Editing a minibinder against an Rrf2 family regulator

The target is an Rrf2 family transcriptional regulator from Armatimonadota, possibly one domain of it: MISSRGKYATRALLHLAQREGQAPVSIQEISERQVIPLKFLEQILLTLKQAGFVTSRKGPGGGYQLAKSATKISLGEVVRVFEGPLALVSCASVTRFGECGCPHPEVCGLREVWIEARHALAQVLDLTTFADIVQRQSHLEAGHHAIHDFSI

The starting design is a 93-residue minibinder: QTLKDKLFDVLDERAGDDDGKKAELLFAVDDLMRRAYGIDLFALIENEEEYDLEEEFSGEVEDEDVEEVAEEHGVSPEELEELLREIIRRLLQ

Folding the sequences together gives this model.
């Protein structure tokens, strides 16, 4: 399961990706719109900035914006900053056959399946950019409005 | 005093005015809590009524977990372990 900090970080970046090309976005707007506690968001945005995904500007009209195009930021690279390799795959649960020790670890078929699953997950995350996510969200919003209009 | 206030009081004491250090320590201890206790620190702080803190923190922390997390975050294992112990102590008060 993705952690709370990973959920908050990806939501914050998605908000900035939606606002790409506009004025910098205040931390208060991100906090309120994405429902992220302000003190956690401060630390998350600092980490995103240090990783090269966002920039900030001080003063009136300041705030946060993407440091590079949303087409060049993959979901996978952001997730790795906050979750690390262990957070993407629950490797600790891979060998739970009911006992702590695998009888034959060198020929564990379950381990092979978990490695394959991790690769498949990484492929999805690395091929998905924040621009793709914005586009998917816009498509879903259009569909939601169409359903609402037909329900009258 | 909320659990969030207790957490950030400890982080501020350890990091001082170094915001970069504060973020590093927060995410390092969040990782260590997840590995040692299965606890999402952010979720704990926001939903304290859903946790029995004394039960959640009853286990020992493995040295291997401390060392791995410390290396991943570029902090000393001693600093990280001391940080975790102080945070737990404050949260249990």
């Amino acid at each position: 399961m993705i952690s709370s900090r990973g959920k908050y970080a990806t939501r914050a970046l998605l908000h900035l990706a939606q606002r790409e090309g506009q004025a910098p976005v205040s931390i208060q707007e991100i906090s309120e719109r994405q429902v992220i506690p302000l003190k956690f968001l401060e630390q998350i945005l600092l980490t995103l900035k240090q990783a090269g995904f966002v920039t900030s500007r001080k003063g009136p009209g300041g705030g946060y914006q993407l440091a590079k195009s949303a087409t060049k930021i993959s979901l996978g690279e952001v997730v790795r900053v906050f979750e690390g390799p262990l957070a993407l795959v629950s490797c600790a649960s891979v060998t739970r056959f009911g006992e702590c020790g695998c009888p034959h670890p060198e020929v564990c078929g379950l381990r092979e399946v978990w490695i394959e699953a991790r690769h498949a997950l990484a492929q999805v995350l690395d091929l998905t950019t924040f621009a793709d996510i914005v586009q998917r969200q816009s498509h879903l919003e259009a569909g939601h409005h169409a359903i609402h209009d037909f329900s009258i | 005093q909320t659990l969030k206030d207790k957490l950030f009081d400890v982080l501020d004491e350890r990091a001082g005015d170094d915001d970069g250090k504060k973020a590093e320590l927060l995410f390092a201890v969040d990782d260590l809590m997840r590995r040692a206790y299965g606890i999402d620190l952010f979720a704990l702080i926001e939903n304290e009524e859903e946790y029995d803190l004394e039960e959640e923190f009853s286990g020992e922390v493995e040295d291997e977990d401390v060392e791995e997390v410390a290396e991943e975050h570029g902090v000393s294992p001693e600093e990280l372990e001391e940080l975790l112990r102080e945070i737990i102590r404050r949260l249990l008060q």

The target's site includes the helical residues Ser4, Arg5, Tyr8, Lys39, Phe40, Gln43, Leu46, Thr47, Gln50 and Phe82, with Ser3, Pro37 and Arg96 in loops. The binder faces it with its first three helices and a loop. All structures here are predicted, and every binding verdict is computed from them rather than measured. Each set of edits is made to the best design so far and judged against it.

Is F8I/K22H beneficial, detrimental or neutral? Strongly detrimental, the prediction says. The binder's Phe8, in helix 1, starts out against the target's Lys39, Phe40 and Gln43, while its Lys22, in helix 2, also meets Gln43. The edited binder cannot be placed with confidence, so its contacts are unknown. Isoleucine may cover less surface than the ring, but either edit could be responsible.

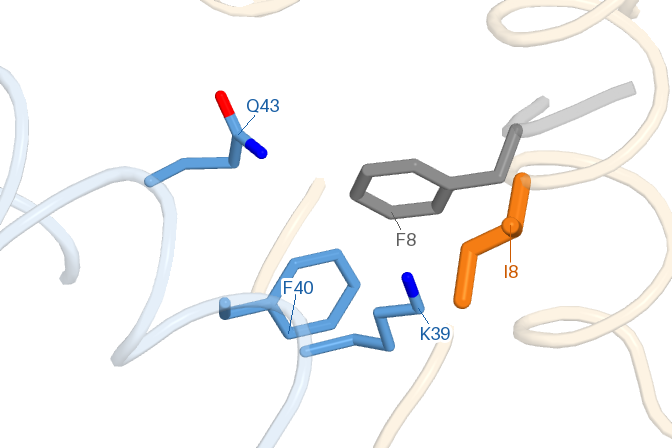
F8I, with the old side chain in gray, the new one in orange and the target's Lys39, Phe40 and Gln43 in blue. Throughout, dashed lines are the polar contacts of just the one model drawn; a bond that most other predictions lack is treated as absent in the text.

Is K22H alone an improvement or a regression? A predicted regression, again with no reliable placement. Histidine may lack the flexible reach that brings lysine to the target's Gln43. The drop is milder than with both edits, suggesting that F8I adds harm of its own.

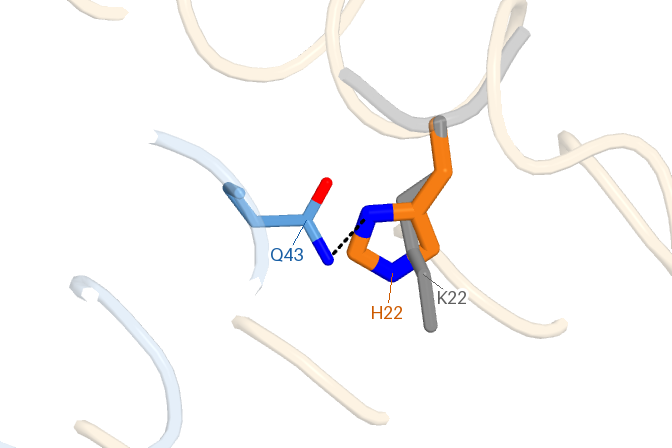
K22H beside the target's Gln43.

Does D30Y/D40Q make a better, worse or equivalent binder? A far worse one, as modelled. The binder's Asp30, in helix 2, forms a salt bridge with the target's Arg5, and its loop residue Asp40 hydrogen bonds to the backbone and side chain of the target's Ser4. The new arrangement is uncertain, but tyrosine gives up the charge and glutamine may be too long for the serine.

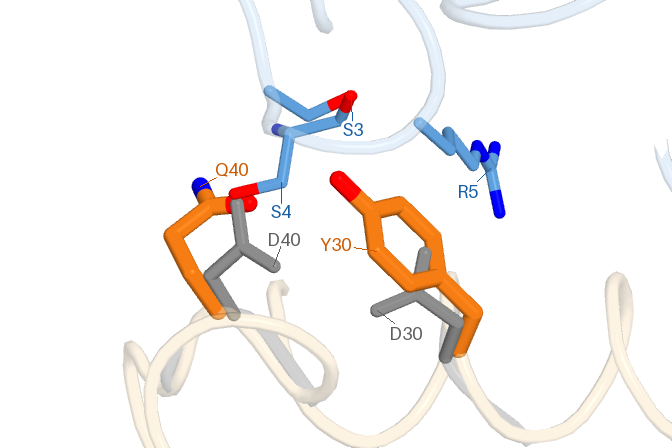
D30Y/D40Q overlaid on the earlier pose, near the target's Ser3, Ser4 and Arg5.

Should we worry that F42M might wreck binding? No, it is predicted to enhance it. In helix 3, the binder's Met42 lies against the target's Ser4, Arg5, Tyr8 and Phe40, just as phenylalanine does, while the binder's Phe27 loses touch with the target's Thr47. These contacts don't explain the gain, though a flexible side chain may fit the spot more comfortably. F42M is carried forward.

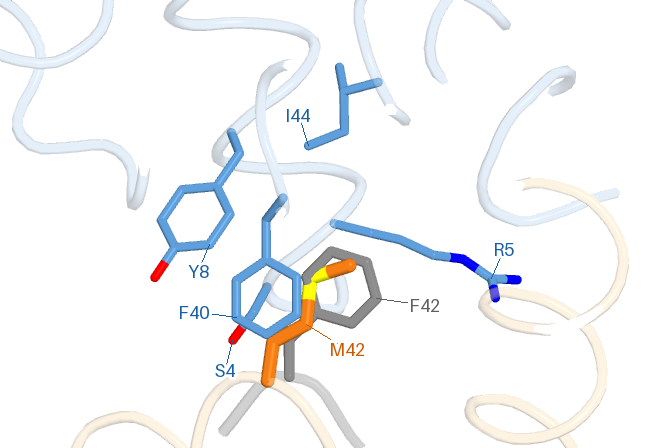
F42M among the target's Ser4, Arg5, Tyr8, Phe40 and Ile44.

Is it true that A23H/L26H leaves binding unaffected? No, predicted binding drops sharply. In helix 2, the binder's Ala23 touches the target's Gln43 and hydrogen bonds to it through the backbone, and its Leu26 rests on the target's Phe40 and Gln43. No convincing complex emerges with the histidines, whose polar rings may fit poorly in this close packing.

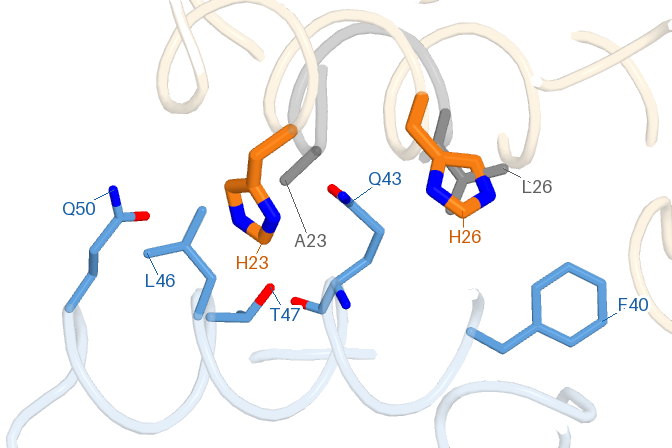
A23H/L26H facing the target's Phe40, Gln43, Leu46, Thr47 and Gln50.

Which word fits D31E/D40S: beneficial, detrimental or neutral? Detrimental, by a wide computed margin. Beforehand, the binder's Asp31 pairs with the target's Arg5 from helix 2, and its Asp40 holds the target's Ser4; afterwards, the binder's position is unclear. Glutamate keeps the charge but adds length, while serine is shorter and neutral, so either could upset the polar geometry.

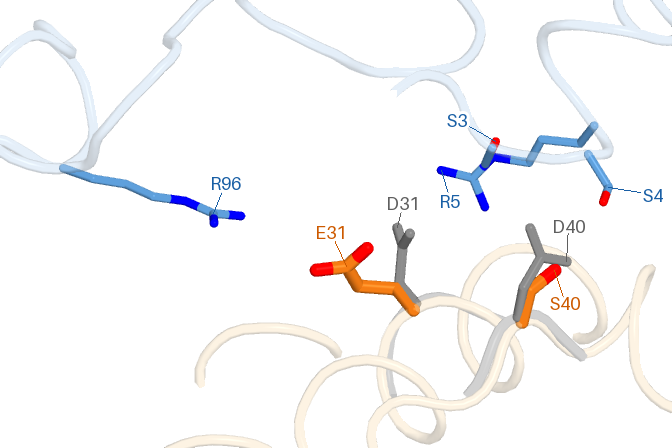
D31E/D40S overlaid on the earlier pose, with the target's Ser3, Ser4, Arg5 and Arg96.

For binding, is G20V/A23V an improvement or a regression? A predicted improvement. The binder's Val20, in helix 2, only grazes the target's Leu46 and Gln50, as glycine does. Its Val23 loses the backbone hydrogen bond to the target's Gln43 but stays against that residue and now reaches Leu46. Elsewhere, the binder's Phe27 trades the target's Ile44 for Thr47, and its Lys22 eases away from Gln43.

Extra nonpolar contact with leucine is a plausible reason, although neither valine can take the credit alone. Both join Met42 in the best design so far.

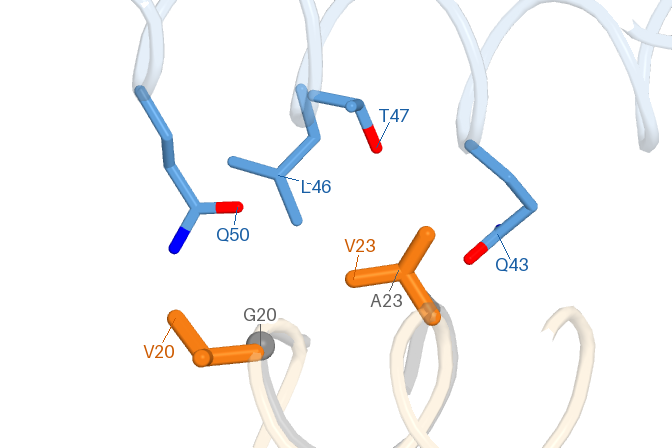
G20V/A23V beside the target's Gln43, Leu46, Thr47 and Gln50.

How does V20G/M42F rate: better, worse or equivalent? Much worse in the prediction, with no dependable docking. These reversions remove the binder's Val20, near the target's Leu46 and Gln50, and its Met42, against Ser4, Arg5, Tyr8 and Phe40. What remains is the starting design plus A23V, so Val23 appears insufficient by itself.

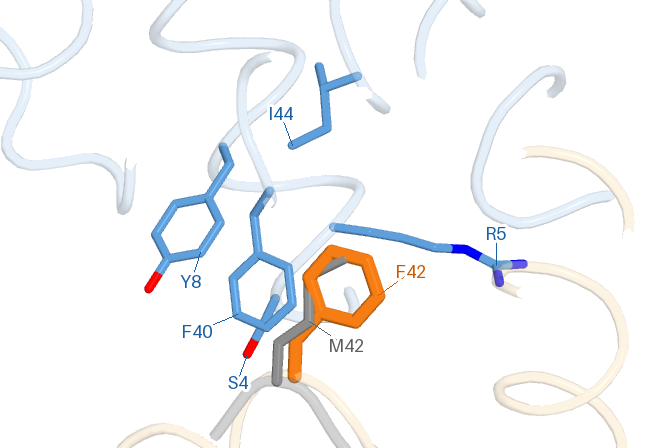
M42F among the target's Ser4, Arg5, Tyr8, Phe40 and Ile44.

Is there reason to fear that F8H/F27N harms binding? Yes, binding is predicted to worsen greatly. The binder's Phe8 covers the target's Lys39, Phe40 and Gln43. Its Phe27, in helix 2, lies against the target's Arg5, Gln43, Thr47 and Phe82, with a backbone hydrogen bond to Arg5. The new contacts are unresolved, but smaller, more polar side chains probably sacrifice much of that packing.

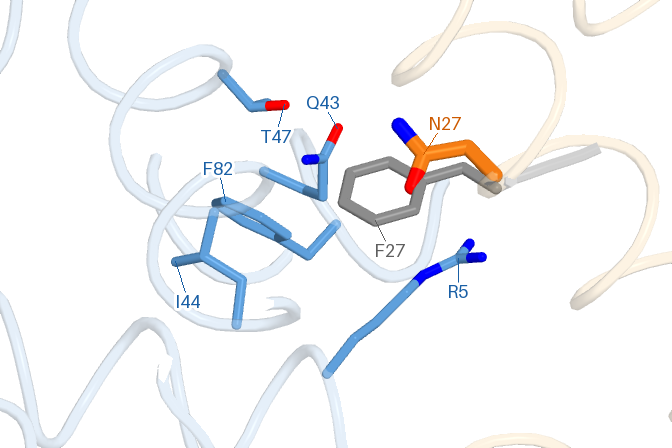
F27N overlaid on the earlier pose, with the target's Arg5, Gln43, Ile44, Thr47 and Phe82.

Would R34E/D40A leave binding as it is? No, modelled binding falls steeply, and no clear complex forms. The binder's Arg34, in helix 2, sits near the target's similarly charged Arg5, so glutamate looks attractive on paper. However, alanine cannot make Asp40's side-chain hydrogen bonds to the target's Ser4. That loss may dominate, or Arg34 may itself be useful.

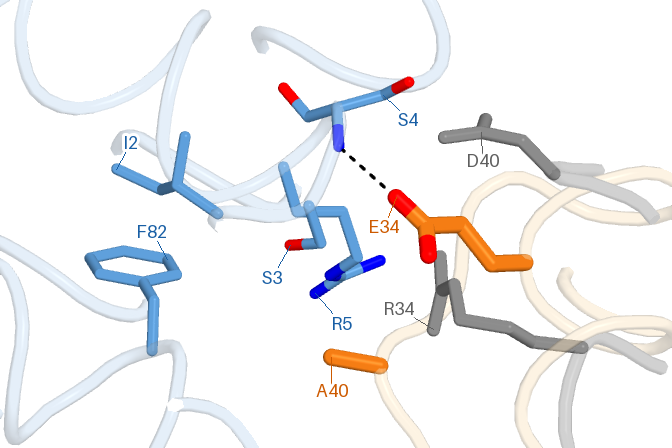
R34E/D40A near the target's Ile2, Ser3, Ser4, Arg5 and Phe82.

Would you call D19W/R35E beneficial, detrimental or neutral? It is computed to be very detrimental, leaving the placement in doubt. In helix 2, the binder's Asp19 just brushes the target's Leu46, and its Arg35 lies near the target's positive Arg96. These contacts don't explain so large a loss.

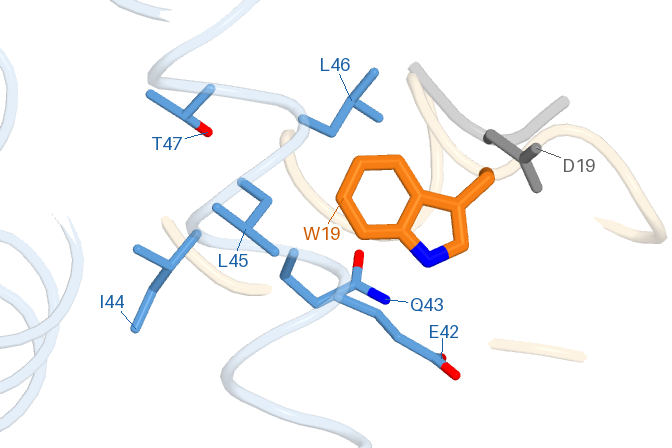
D19W overlaid on the earlier pose, along the target's Glu42 to Thr47.

Does K22Y/D30E improve on the best design so far, or regress? It regresses heavily in the prediction. The binder's Lys22 now scarcely meets the target's Gln43, while its Asp30 still bridges to the target's Arg5. With no trustworthy new structure, we can only infer that tyrosine is too bulky or that glutamate puts the charge in an awkward place.

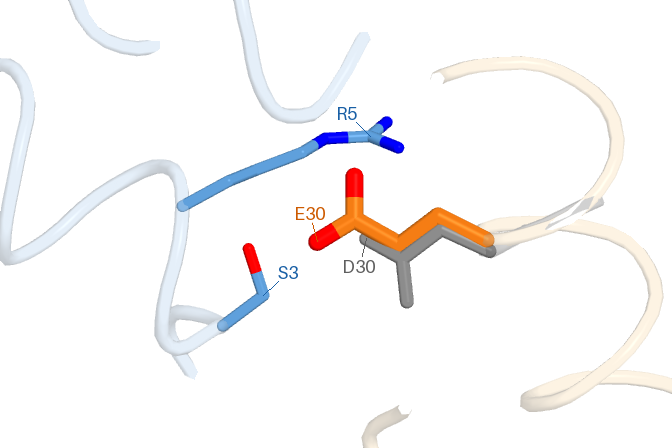
D30E overlaid on the earlier pose, beside the target's Ser3 and Arg5.

Is V20G/M42W a better, worse or equivalent binder? It is expected to be far worse, and it finds no definite position. Tryptophan may crowd the space that the binder's Met42 fills among the target's Ser4, Arg5, Tyr8 and Phe40, consistent with methionine outperforming phenylalanine. Glycine at binder position 20 could also loosen helix 2.

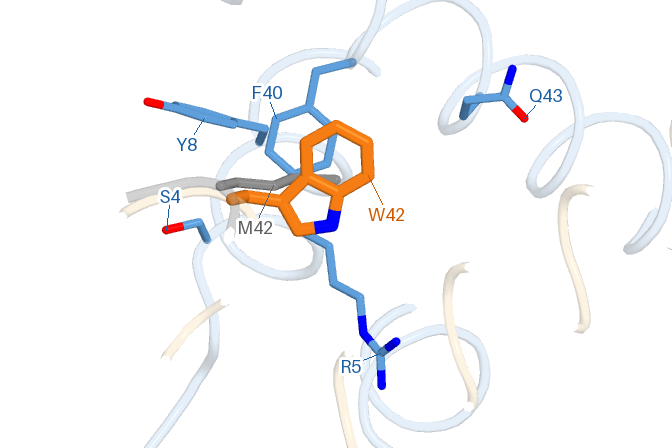
M42W among the target's Ser4, Arg5, Tyr8, Phe40 and Gln43.

Should R34I make us nervous about binding? Yes, predicted binding is much weaker, with no credible placement. The binder's Arg34 offers only a like charge near the target's Arg5, so the contacts don't account for this. Perhaps the arginine helps organize the binder's nearby acidic side chains.

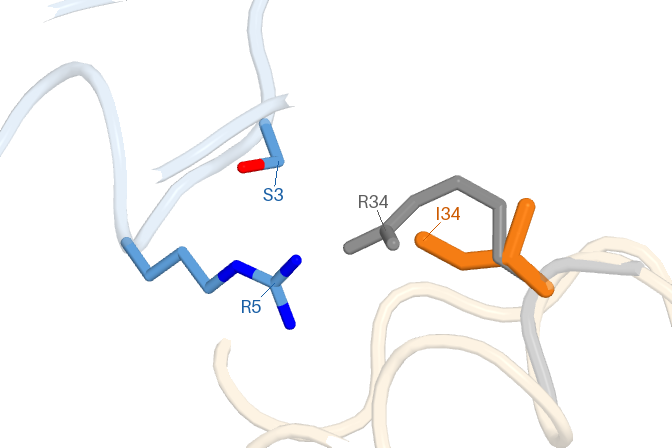
R34I overlaid on the earlier pose, near the target's Ser3 and Arg5.

Is binding indifferent to D19L/E46R? No, it is computed to drop a long way. The binder's Asp19 only skims the target's Leu46, but its Glu46, in helix 3, rests on the target's Pro37 and Phe40. Where the replacements sit is uncertain. A longer, oppositely charged arginine may not suit that patch, though losing Asp19 could matter too.

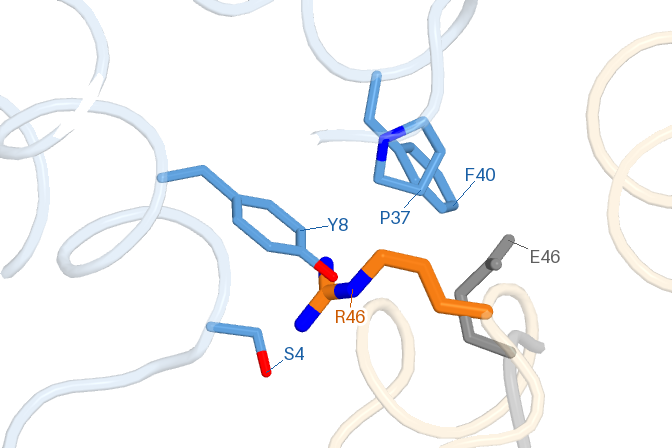
E46R overlaid on the earlier pose, with the target's Ser4, Tyr8, Pro37 and Phe40.

Is F8N beneficial, detrimental or neutral? Severely detrimental, as modelled, and the binder no longer docks convincingly. This edit isolates the binder's Phe8. A small amide probably cannot replace a broad ring against the target's Phe40 and the carbon chains of Lys39 and Gln43, which fits the designs carrying isoleucine or histidine here.

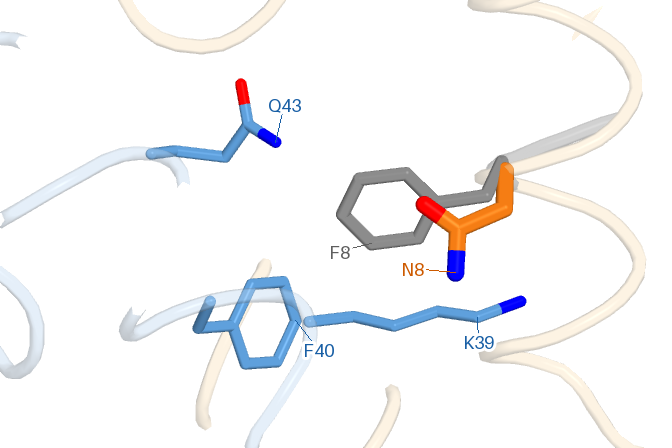
F8N overlaid on the earlier pose, facing the target's Lys39, Phe40 and Gln43.

Is E46A/I88V a step forward or back for binding? A large step back, by prediction, with no reliable interface to inspect. Alanine likely falls short of the target's Pro37 and Phe40, which the binder's Glu46 reaches. The binder's Ile88, in helix 6, has no consistent target contact, but trimming it might affect the fold.

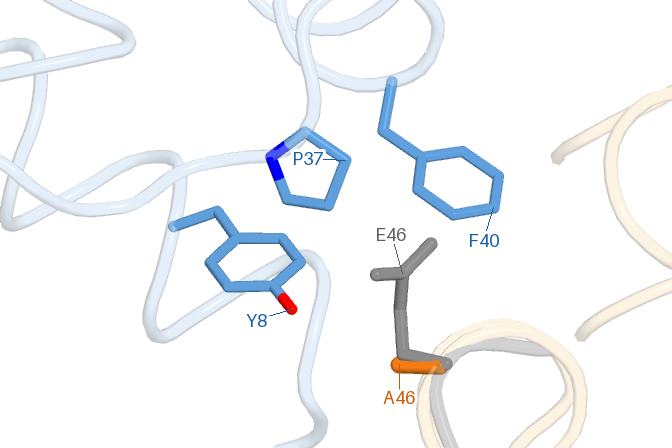
E46A overlaid on the earlier pose, near the target's Tyr8, Pro37 and Phe40.

Does K4M/D17G give a better, worse or equivalent binder? A better one, the prediction says. In helix 1, the binder's Lys4 touches only the target's Lys39, whereas Met4 also reaches Pro37 and Phe40. Binder position 17, in a loop, makes no lasting target contact before or after. Meanwhile, the binder's Glu46 gains packing and a hydrogen bond with the target's Tyr8.

Methionine plausibly helps by covering nonpolar surface and removing a positive charge beside Lys39, but Gly17 could contribute through the loop's shape. Both edits are kept.

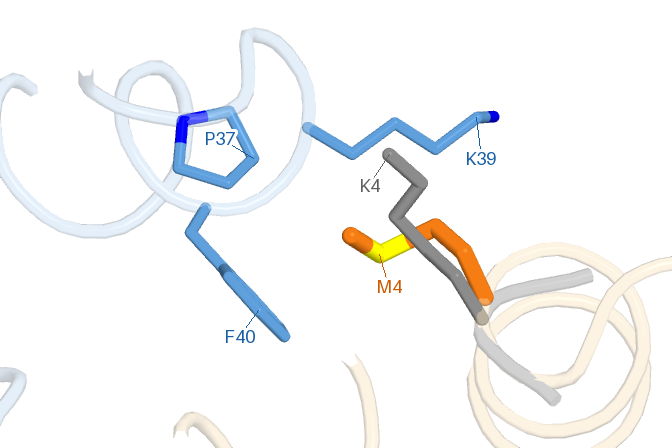
K4M beside the target's Pro37, Lys39 and Phe40.

The best design overall carries K4M/D17G/G20V/A23V/F42M, has a confidently modelled interface and is predicted to bind far better than the start: QTLMDKLFDVLDERAGGDDVKKVELLFAVDDLMRRAYGIDLMALIENEEEYDLEEEFSGEVEDEDVEEVAEEHGVSPEELEELLREIIRRLLQ

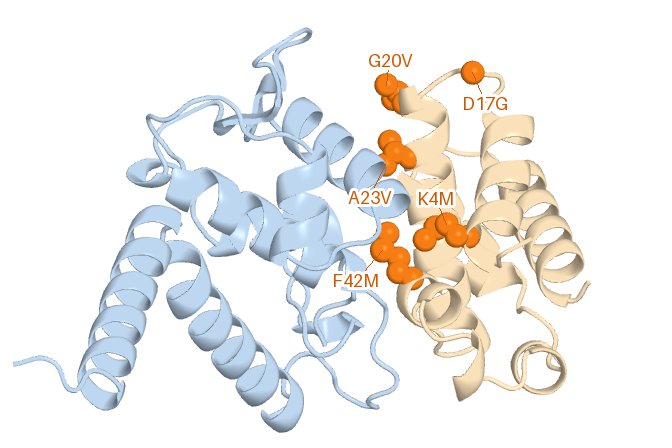
The final complex, with the target in pale blue, the binder in pale orange and side chains that differ from the start as orange spheres.

So what does this target want? The predictions favor nonpolar cover around its Phe40 and Gln43, supplied by the binder's Met4, Leu7, Phe8, Leu26 and Ile45, with Phe27 reaching toward the target's Arg5 and Phe82. They prefer flexible methionine to an aromatic ring at binder position 42, and the pair of valines at 20 and 23 toward the target's Gln50 and Leu46.

They also favor keeping the binder's acidic residues: Asp30 and Asp31 for the target's Arg5, Asp40 for its Ser4 and Glu46 for its Tyr8, although these are only ever changed alongside other positions. They argue against polar replacements for the binder's packing residues, most clearly Phe8, against histidine at 22, and against removing Arg34 merely because its charge looks misplaced.